# Nanobody substitutions against a ChrR-like cupin

The target is a ChrR-like cupin domain-containing protein from Pseudomonadota.

Target sequence: MMTAIDRQHSGSHRIDTTLNDWQETGSPGFWMKPIFKDSQTGVSTALMKIDPGAYTPDHAHDQLEEIYVLDGDFYDAEHSYGPGHYCQRAIGAMHEAGSKGGCTMLLMYRR

Starting nanobody, numbered sequentially rather than by an antibody scheme: QVQLVESGGGLVQPGRSLRLSCAASGYTLSRRIIAWYRQAPGKQRELVASISSKGTTYYADSVKGRFTISRDNGKNTVYLQMNSLKPEDTAVYYCNVFVFWYWGQGTQVTVSS

Co-folded model of the target and the binder:
């Protein structure tokens, strides 16, 4: 477990994600830094980095997925998303993702 | 809650084989990308192999040709067949879903003569 916030319910909390290393995920070229998680509800927030040329095939999640692009671009089968763009995926929605030039994004899972 | 349970580790001599199992309770794996990772003492956790919902696989260069990942959706289980084991394969092995960062206890694999 890294320096992510876990189940905090009082006050304000600050995390400096520059102090954490990028962690490998199950998709080559997709890296993650945890920020917050609630292991009981499954709600979580993380940074995700996609290396240039990386691609992950169709998959789904058990939660509402929200993505906000910080830098670079990523694509799915229907759209390309650049800085300031937002993507929401319904529970169970199958999707793929890739990036030609690399991308950094805020990744959030809700109930 | 979601729980992934790793099993099948052990102490074996170099050149031998082990089969690891990753079983889920609380949710279905069939539409997920599932991956095996390993972590040796003092090292960062590294991706070993992954399998997509349609069966597309990835292997780290260090295990390619020796390890095989597979899934049995009927049993809600993913396997890692590890052949021709080497001392450098010694680690705790974990399975997980893409994009989920809750980790189980893992299963220890020790390859020693």

Every structure here is a computer model, and every effect on binding is predicted from those models rather than measured.

## 1. Methionine in place of Arg31

Owing to methionine in place of Arg31 in CDR1, the complex is predicted to weaken, and the starting design is kept. Both residues form a backbone-to-backbone hydrogen bond with target Ala60 and lie against target Ala60 and Met94. Arginine also touches target Gly92 and hydrogen-bonds to its backbone. Methionine's side chain cannot donate such a bond, which may explain the loss.

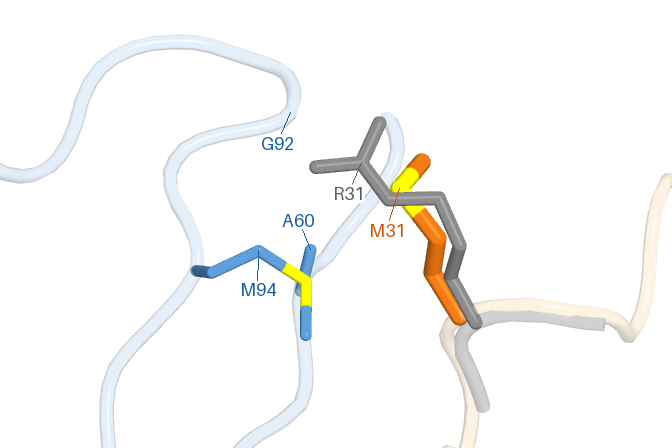
Binder Arg31 (gray) and its methionine replacement (orange), with target Ala60, Gly92 and Met94 (blue). Only one of the repeated predictions is pictured each time, with dashes for its possible hydrogen bonds; the text follows the consensus of the predictions, so the two can differ.

## 2. Leucine in place of Ser50

Leucine in place of Ser50 in CDR2 probably impairs binding severely, according to the prediction, and is dropped. The small serine hydrogen-bonds to the backbone of Gly26 in a target loop. With leucine, the nanobody cannot be placed reliably on the target. A lost hydrogen bond and too much bulk beside the loop are plausible causes.

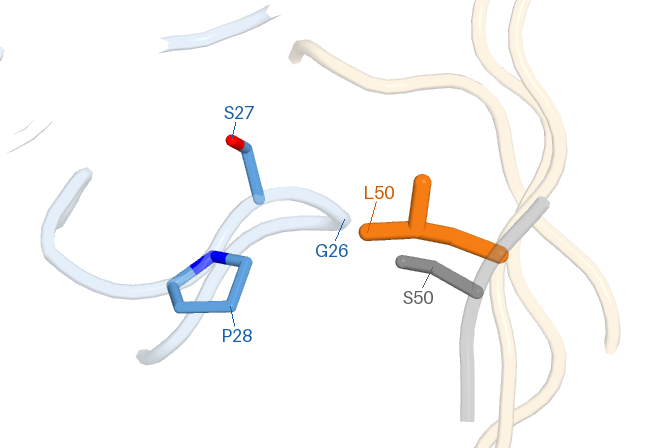
Leucine in place of binder Ser50, with target Gly26, Ser27 and Pro28.

## 3. Leucines in place of Tyr58 and Phe98

What happens to predicted binding with leucines in place of Tyr58 in CDR2 and Phe98 in CDR3 is that it falls sharply, so neither is kept. In the starting design, Tyr58 rests on target Pro28, while Phe98 sits among target Thr25, Ser27, Phe30, Met48 and His59. The variant yields no dependable model of the complex. Leucine is hydrophobic but lacks a broad aromatic face, and the loss of either ring could be responsible.

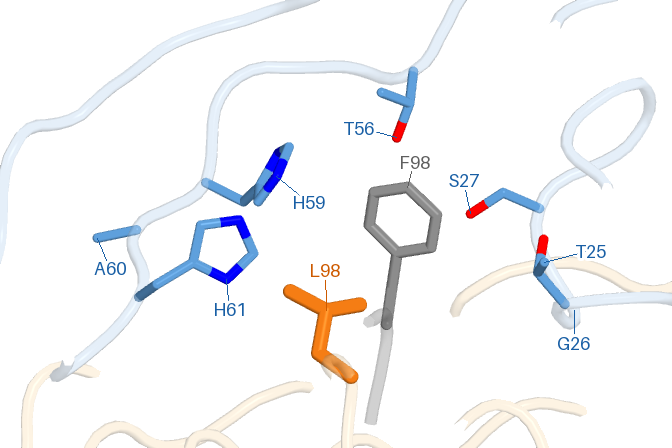
Leucine in place of binder Phe98, with target residues including Thr25, Ser27, Thr56 and His59.

## 4. Alanine in place of Phe98

If alanine in place of Phe98 is tested, it is expected to come out far behind the starting design, which remains the best design so far. No trustworthy binding arrangement emerges. This single substitution shows that position 98 matters in its own right, presumably because a methyl group cannot fill the space the ring occupies between the target's Thr25 loop, Met48 and His59.

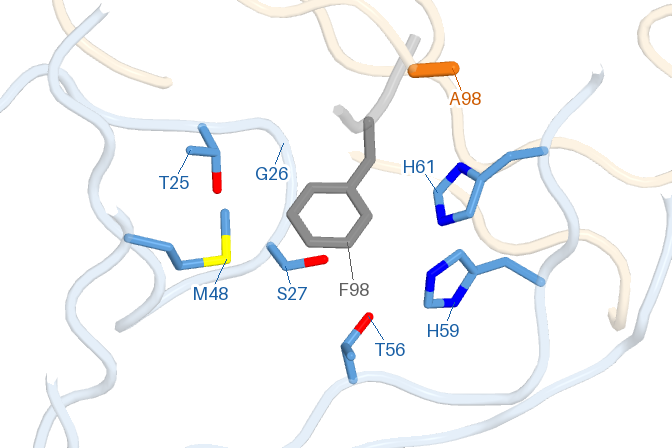
Alanine in place of binder Phe98, overlaid on the earlier design's pose, with target Thr25, Ser27, Met48 and His59.

## 5. Aspartate in place of Trp101

Owing to aspartate in place of Trp101 in CDR3, the modelled complex weakens greatly, and the substitution is discarded. Tryptophan lies across Met32, Pro34, Lys37 and Ser44 on the target's strands. With aspartate, the nanobody's position becomes uncertain. Although an acid could in principle pair with the lysine, a short charged group probably suits this partly nonpolar surface poorly, since burying it means stripping away bound water.

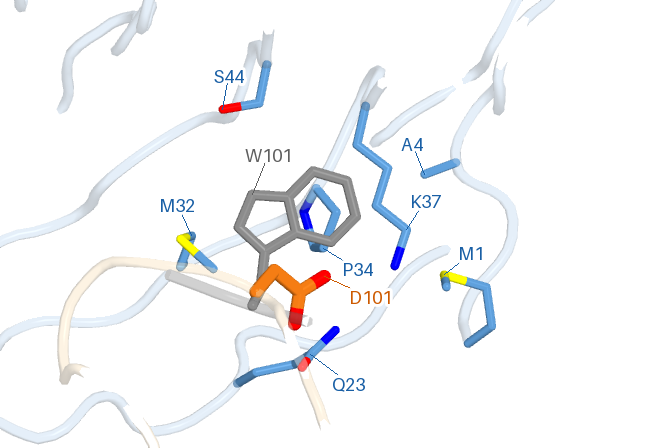
Aspartate in place of binder Trp101, overlaid on the earlier design's pose, with target Met32, Pro34, Lys37 and Ser44.

## 6. Methionine in place of Ile33, histidine in place of Phe98

Methionine in place of Ile33 in CDR1, together with histidine in place of Phe98, is predicted to impair binding heavily. Neither is carried forward. Both original side chains touch target His59, and the variant has no well-defined placement. Histidine retains a ring but is smaller and more polar, while methionine is more flexible than isoleucine. Their effects cannot be separated here.

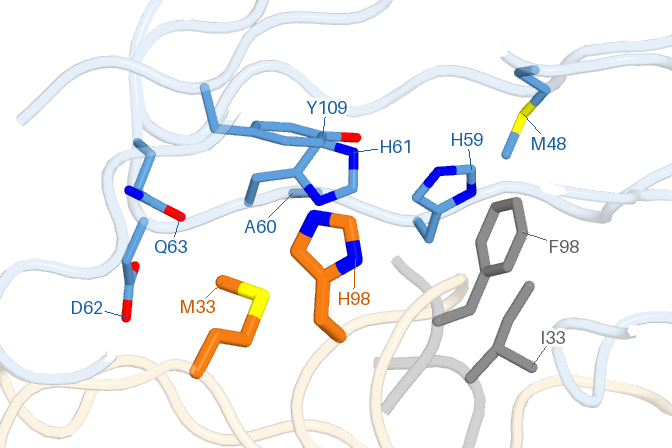
Histidine in place of binder Phe98 and methionine in place of Ile33, with target Met48, His59, His61 and Tyr109.

## 7. Serine in place of Ile33, leucine in place of Phe98

With serine in place of Ile33 and leucine in place of Phe98, computed binding goes down steeply, and the starting design stands. The model is too uncertain to supply new contacts. Both substitutions remove nonpolar surface from around target His59, a plausible cause. Leucine at position 98 has now appeared in two much poorer designs, but each time with a second substitution.

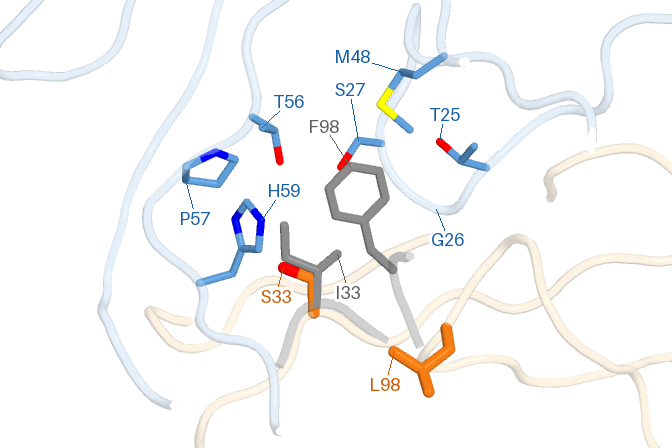
Leucine in place of binder Phe98 and serine in place of Ile33, overlaid on the earlier design's pose, with target Thr25, Met48, Pro57 and His59.

## 8. Glutamate in place of Arg32

If glutamate in place of Arg32 in CDR1 is tested, it is predicted to come out about level with the starting design, so it is not adopted. Arginine forms a salt bridge with target Asp62 and a hydrogen bond to the backbone of target Ala60. Glutamate gives up both and hydrogen-bonds to target His61.

Elsewhere, binder Tyr27 gains a hydrogen bond to the backbone of target Asp62, while binder Trp101 loses contact with target Met32 and Pro34. That a charge reversal is tolerated suggests the salt bridge is dispensable, or that the new contacts offset its loss.

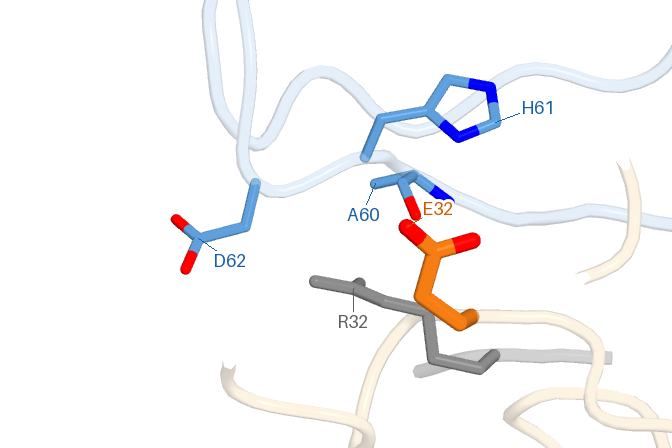
Glutamate in place of binder Arg32, with target Ala60, His61 and Asp62.

## 9. Arginine in place of Ser30, serine in place of Arg32

Owing to arginine in place of Ser30 and serine in place of Arg32, both in CDR1, the complex is predicted to strengthen, and this becomes the best design so far. Position 30 makes no lasting contact before or after. Ser32 only grazes target Ala60, and the salt bridge is gone.

The gains appear at other binder positions: Tyr27 hydrogen-bonds to the backbone of target Asp62, the Thr28 backbone bonds to that same aspartate, and Ser50 settles against target Gly26. A smaller residue at 32 may let CDR1 fit the target more closely, though neither substitution can take the credit alone.

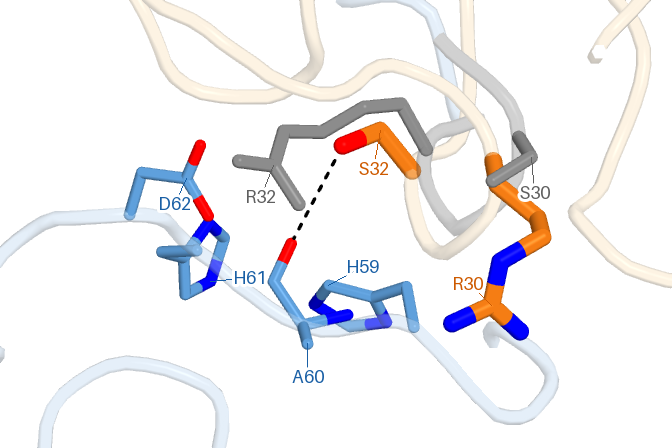
Serine in place of binder Arg32 and arginine in place of Ser30, with target His59, Ala60, His61 and Asp62.

## 10. Leucine in place of Trp101

Leucine in place of Trp101 probably improves binding, going by the model, and joins Arg30 and Ser32 in the best design so far. In the preceding design, tryptophan touches target Gln23, Met32 and Pro34. Leucine leaves the glutamine, keeps the other two and reaches target Lys37 and Ser44. Neighbouring binder Tyr102 gains contact with target Lys37 and a hydrogen bond to the backbone of target Asp38. Taken with the aspartate result, this suggests that the site needs hydrophobic character and accommodates a compact side chain more easily.

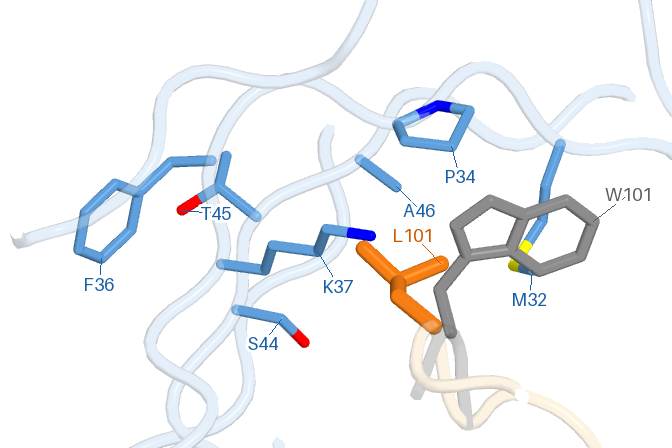
Leucine in place of binder Trp101, with target Met32, Pro34, Lys37 and Ser44.

## 11. Alanine in place of Ser52, leucine in place of Val99

What happens to predicted binding with alanine in place of Ser52 in CDR2 and leucine in place of Val99 in CDR3 is that it roughly stays put. The pair is not retained. Alanine touches target Pro57 as serine does. Leucine keeps valine's contacts with target Met32, Met48, Leu107 and Tyr109 and adds Thr25, but binder Phe98 loses touch with target Met48. The gain and loss may cancel.

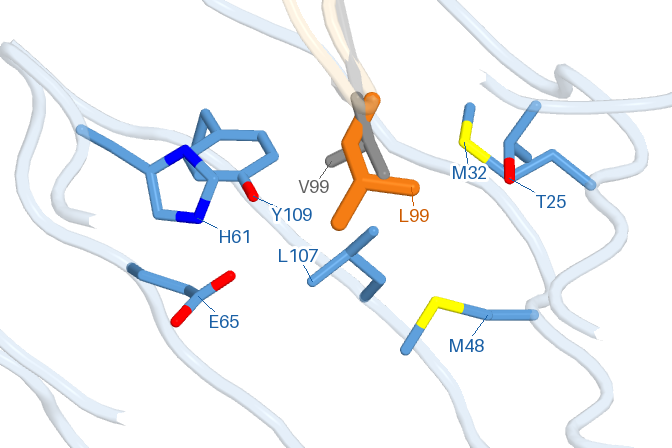
Leucine in place of binder Val99, with target Thr25, Met32, Met48, Leu107 and Tyr109.

## 12. Serine in place of Thr28, glutamine in place of Ile33

If serine in place of Thr28 and glutamine in place of Ile33, both in CDR1, are tested together, they are expected to come out far behind the best design so far. Both are dropped. Ser28 preserves the backbone hydrogen bond to target Asp62. Gln33 trades isoleucine's contact with target His59 for hydrogen bonds to target Thr56 and the Gly26 backbone, and binder Val2 and Tyr37 also gain hydrogen bonds.

These contacts do not readily explain so large a fall. Burying a polar amide at 33 may cost more than its bonds return, but that substitution is not isolated.

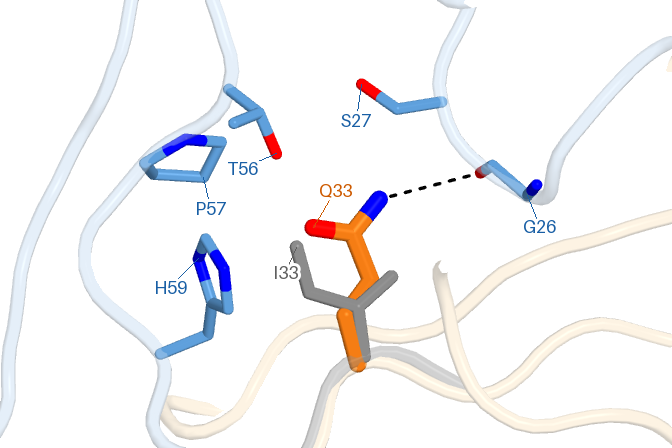
Glutamine in place of binder Ile33, with target Gly26, Thr56 and His59.

## 13. Phenylalanine in place of Tyr27, tyrosine in place of Phe98

Owing to phenylalanine in place of Tyr27 in CDR1 and tyrosine in place of Phe98, the computed complex weakens markedly, and the pair is set aside. The nanobody finds no convincing position. Residue 27 loses the hydroxyl that probably bonds to the backbone of target Asp62, while residue 98 gains one in a seemingly snug site near target Phe30 and Met48. Either could be costly.

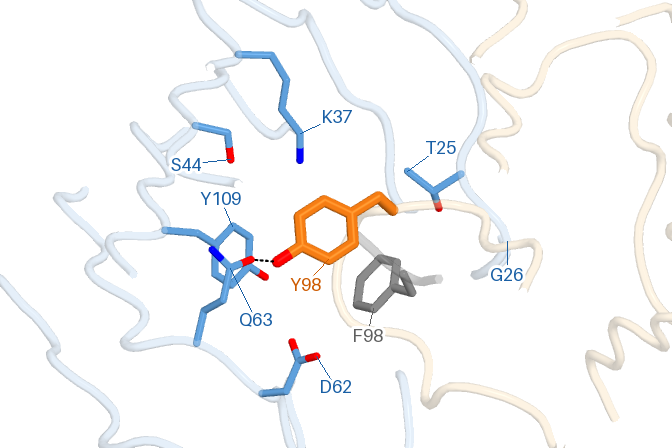
Tyrosine in place of binder Phe98, with target residues including Thr25, Gly26, Asp62 and Tyr109.

## 14. Leucine in place of Val99

Leucine in place of Val99, on its own, probably makes little difference to predicted binding, so design 10 remains the best design so far. The longer side chain keeps the hydrophobic contacts of valine and extends to target Thr25 and His61. Binder Phe98 again parts from target Met48, which suggests that the extra carbon redistributes packing within CDR3 without improving it overall.

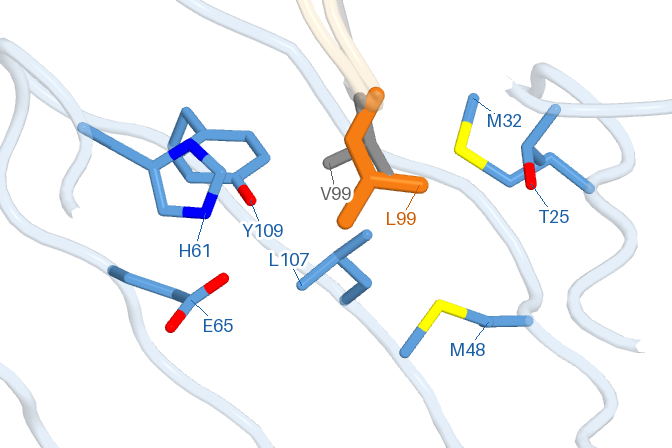
Leucine in place of binder Val99, with target Thr25, Met48, His61, Leu107 and Tyr109.

## 15. Asparagine in place of Tyr27, leucine in place of Val99

With asparagine in place of Tyr27 and leucine in place of Val99, predicted binding goes up, and both enter the best design so far. Tyrosine hydrogen-bonds to the backbone of target Asp62, whereas asparagine bonds to its side chain, a natural pairing of amide and carboxylate. Leu99 makes the same contacts as in design 14, and binder Arg31 loses its hydrogen bond to target Gly92. Since leucine alone is about neutral, the gain points to Asn27, although it may depend on having Leu99 present.

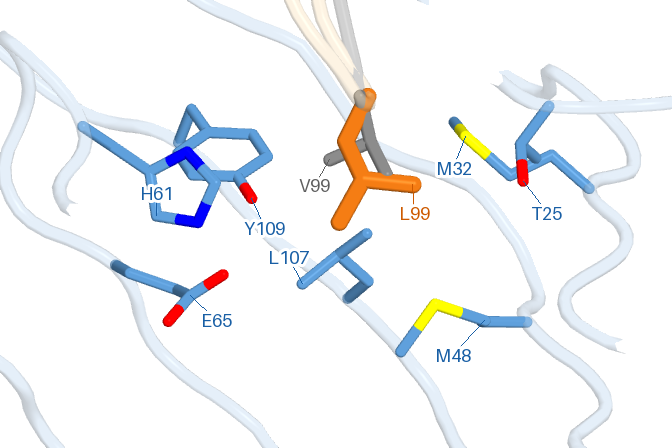
Leucine in place of binder Val99, with target Met32, Met48, His61, Leu107 and Tyr109.

## 16. Serine in place of Phe98

If serine in place of Phe98 is tested, it is predicted to come out far behind the best design so far, and it is not kept. The phenyl ring now lies among target Thr25, Gly26, Ser27, Phe30, Thr56 and His59. With serine, the complex cannot be modelled reliably. As with alanine, a small side chain presumably leaves this space unfilled, and the improvements elsewhere do not compensate.

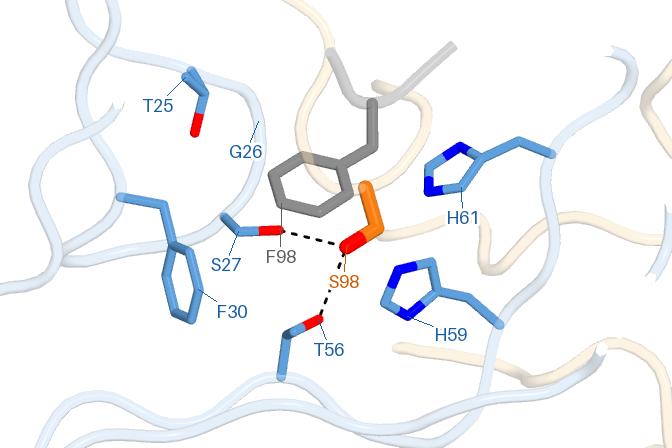
Serine in place of binder Phe98, with target Thr25, Ser27, Phe30, Thr56 and His59.

## 17. Asparagine in place of Ile33, leucine in place of Phe100

Owing to asparagine in place of Ile33 and leucine in place of Phe100 in CDR3, the complex is expected to weaken greatly, and neither is retained. Beforehand, Ile33 leans on target His59 and Phe100 only brushes target Gln63. Afterwards, the binding geometry is unresolved. A polar amide at 33 is a reasonable suspect, as in design 12, but Phe100 could also help shape CDR3.

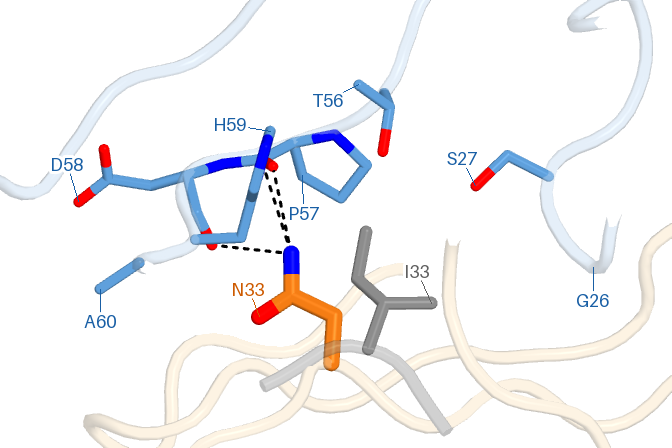
Asparagine in place of binder Ile33, with target Gly26, Thr56, Pro57 and His59.

## The best design overall

Design 15 is the best overall, with a confidently modelled interface and predicted binding far better than that of the starting nanobody. It carries five substitutions, giving Asn27, Arg30, Ser32, Leu99 and Leu101.

Final sequence: QVQLVESGGGLVQPGRSLRLSCAASGNTLRRSIIAWYRQAPGKQRELVASISSKGTTYYADSVKGRFTISRDNGKNTVYLQMNSLKPEDTAVYYCNVFLFLYWGQGTQVTVSS

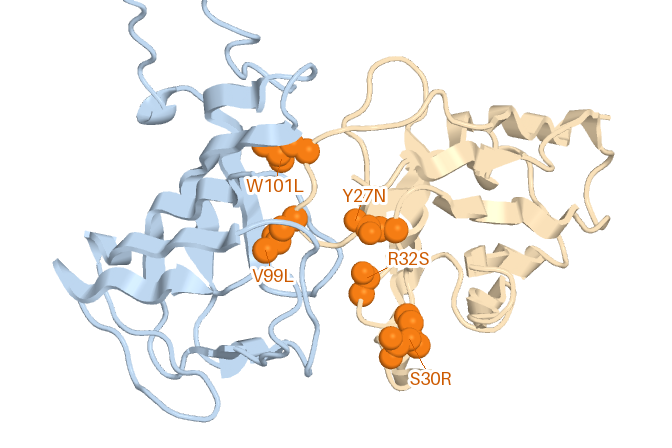
The whole final complex, with the target pale blue, the binder pale orange and the side chains that differ from the start as orange spheres.

## What this target wants from a binder

The predictions favor a hydrophobic CDR3 built around Phe98, whose ring sits between the target's Thr25 loop and His59. Valine or leucine suits binder position 99, against target Met32, Met48, Leu107 and Tyr109. At 101, leucine is preferred to tryptophan, with binder Tyr102 extending the interface to target Lys37 and Asp38.

Around this core, the favored design keeps the nonpolar Ile33 beside target His59, the small Ser50 bonded to target Gly26, and Arg31 against target Ala60 and Met94. Asn27, alongside Leu99, offers a short hydrogen-bond donor to target Asp62. The salt bridge from binder position 32 appears unnecessary, and Arg30 with Ser32 is favored as a pair.

The predictions argue against small residues at 98, aspartate at 101, leucine at 50 and methionine at 31. Every other replacement of Phe98 and every replacement of Ile33 tried also fares very poorly, though always alongside a second substitution. Preserving the fit of these nonpolar side chains looks more valuable than adding hydrogen bonds.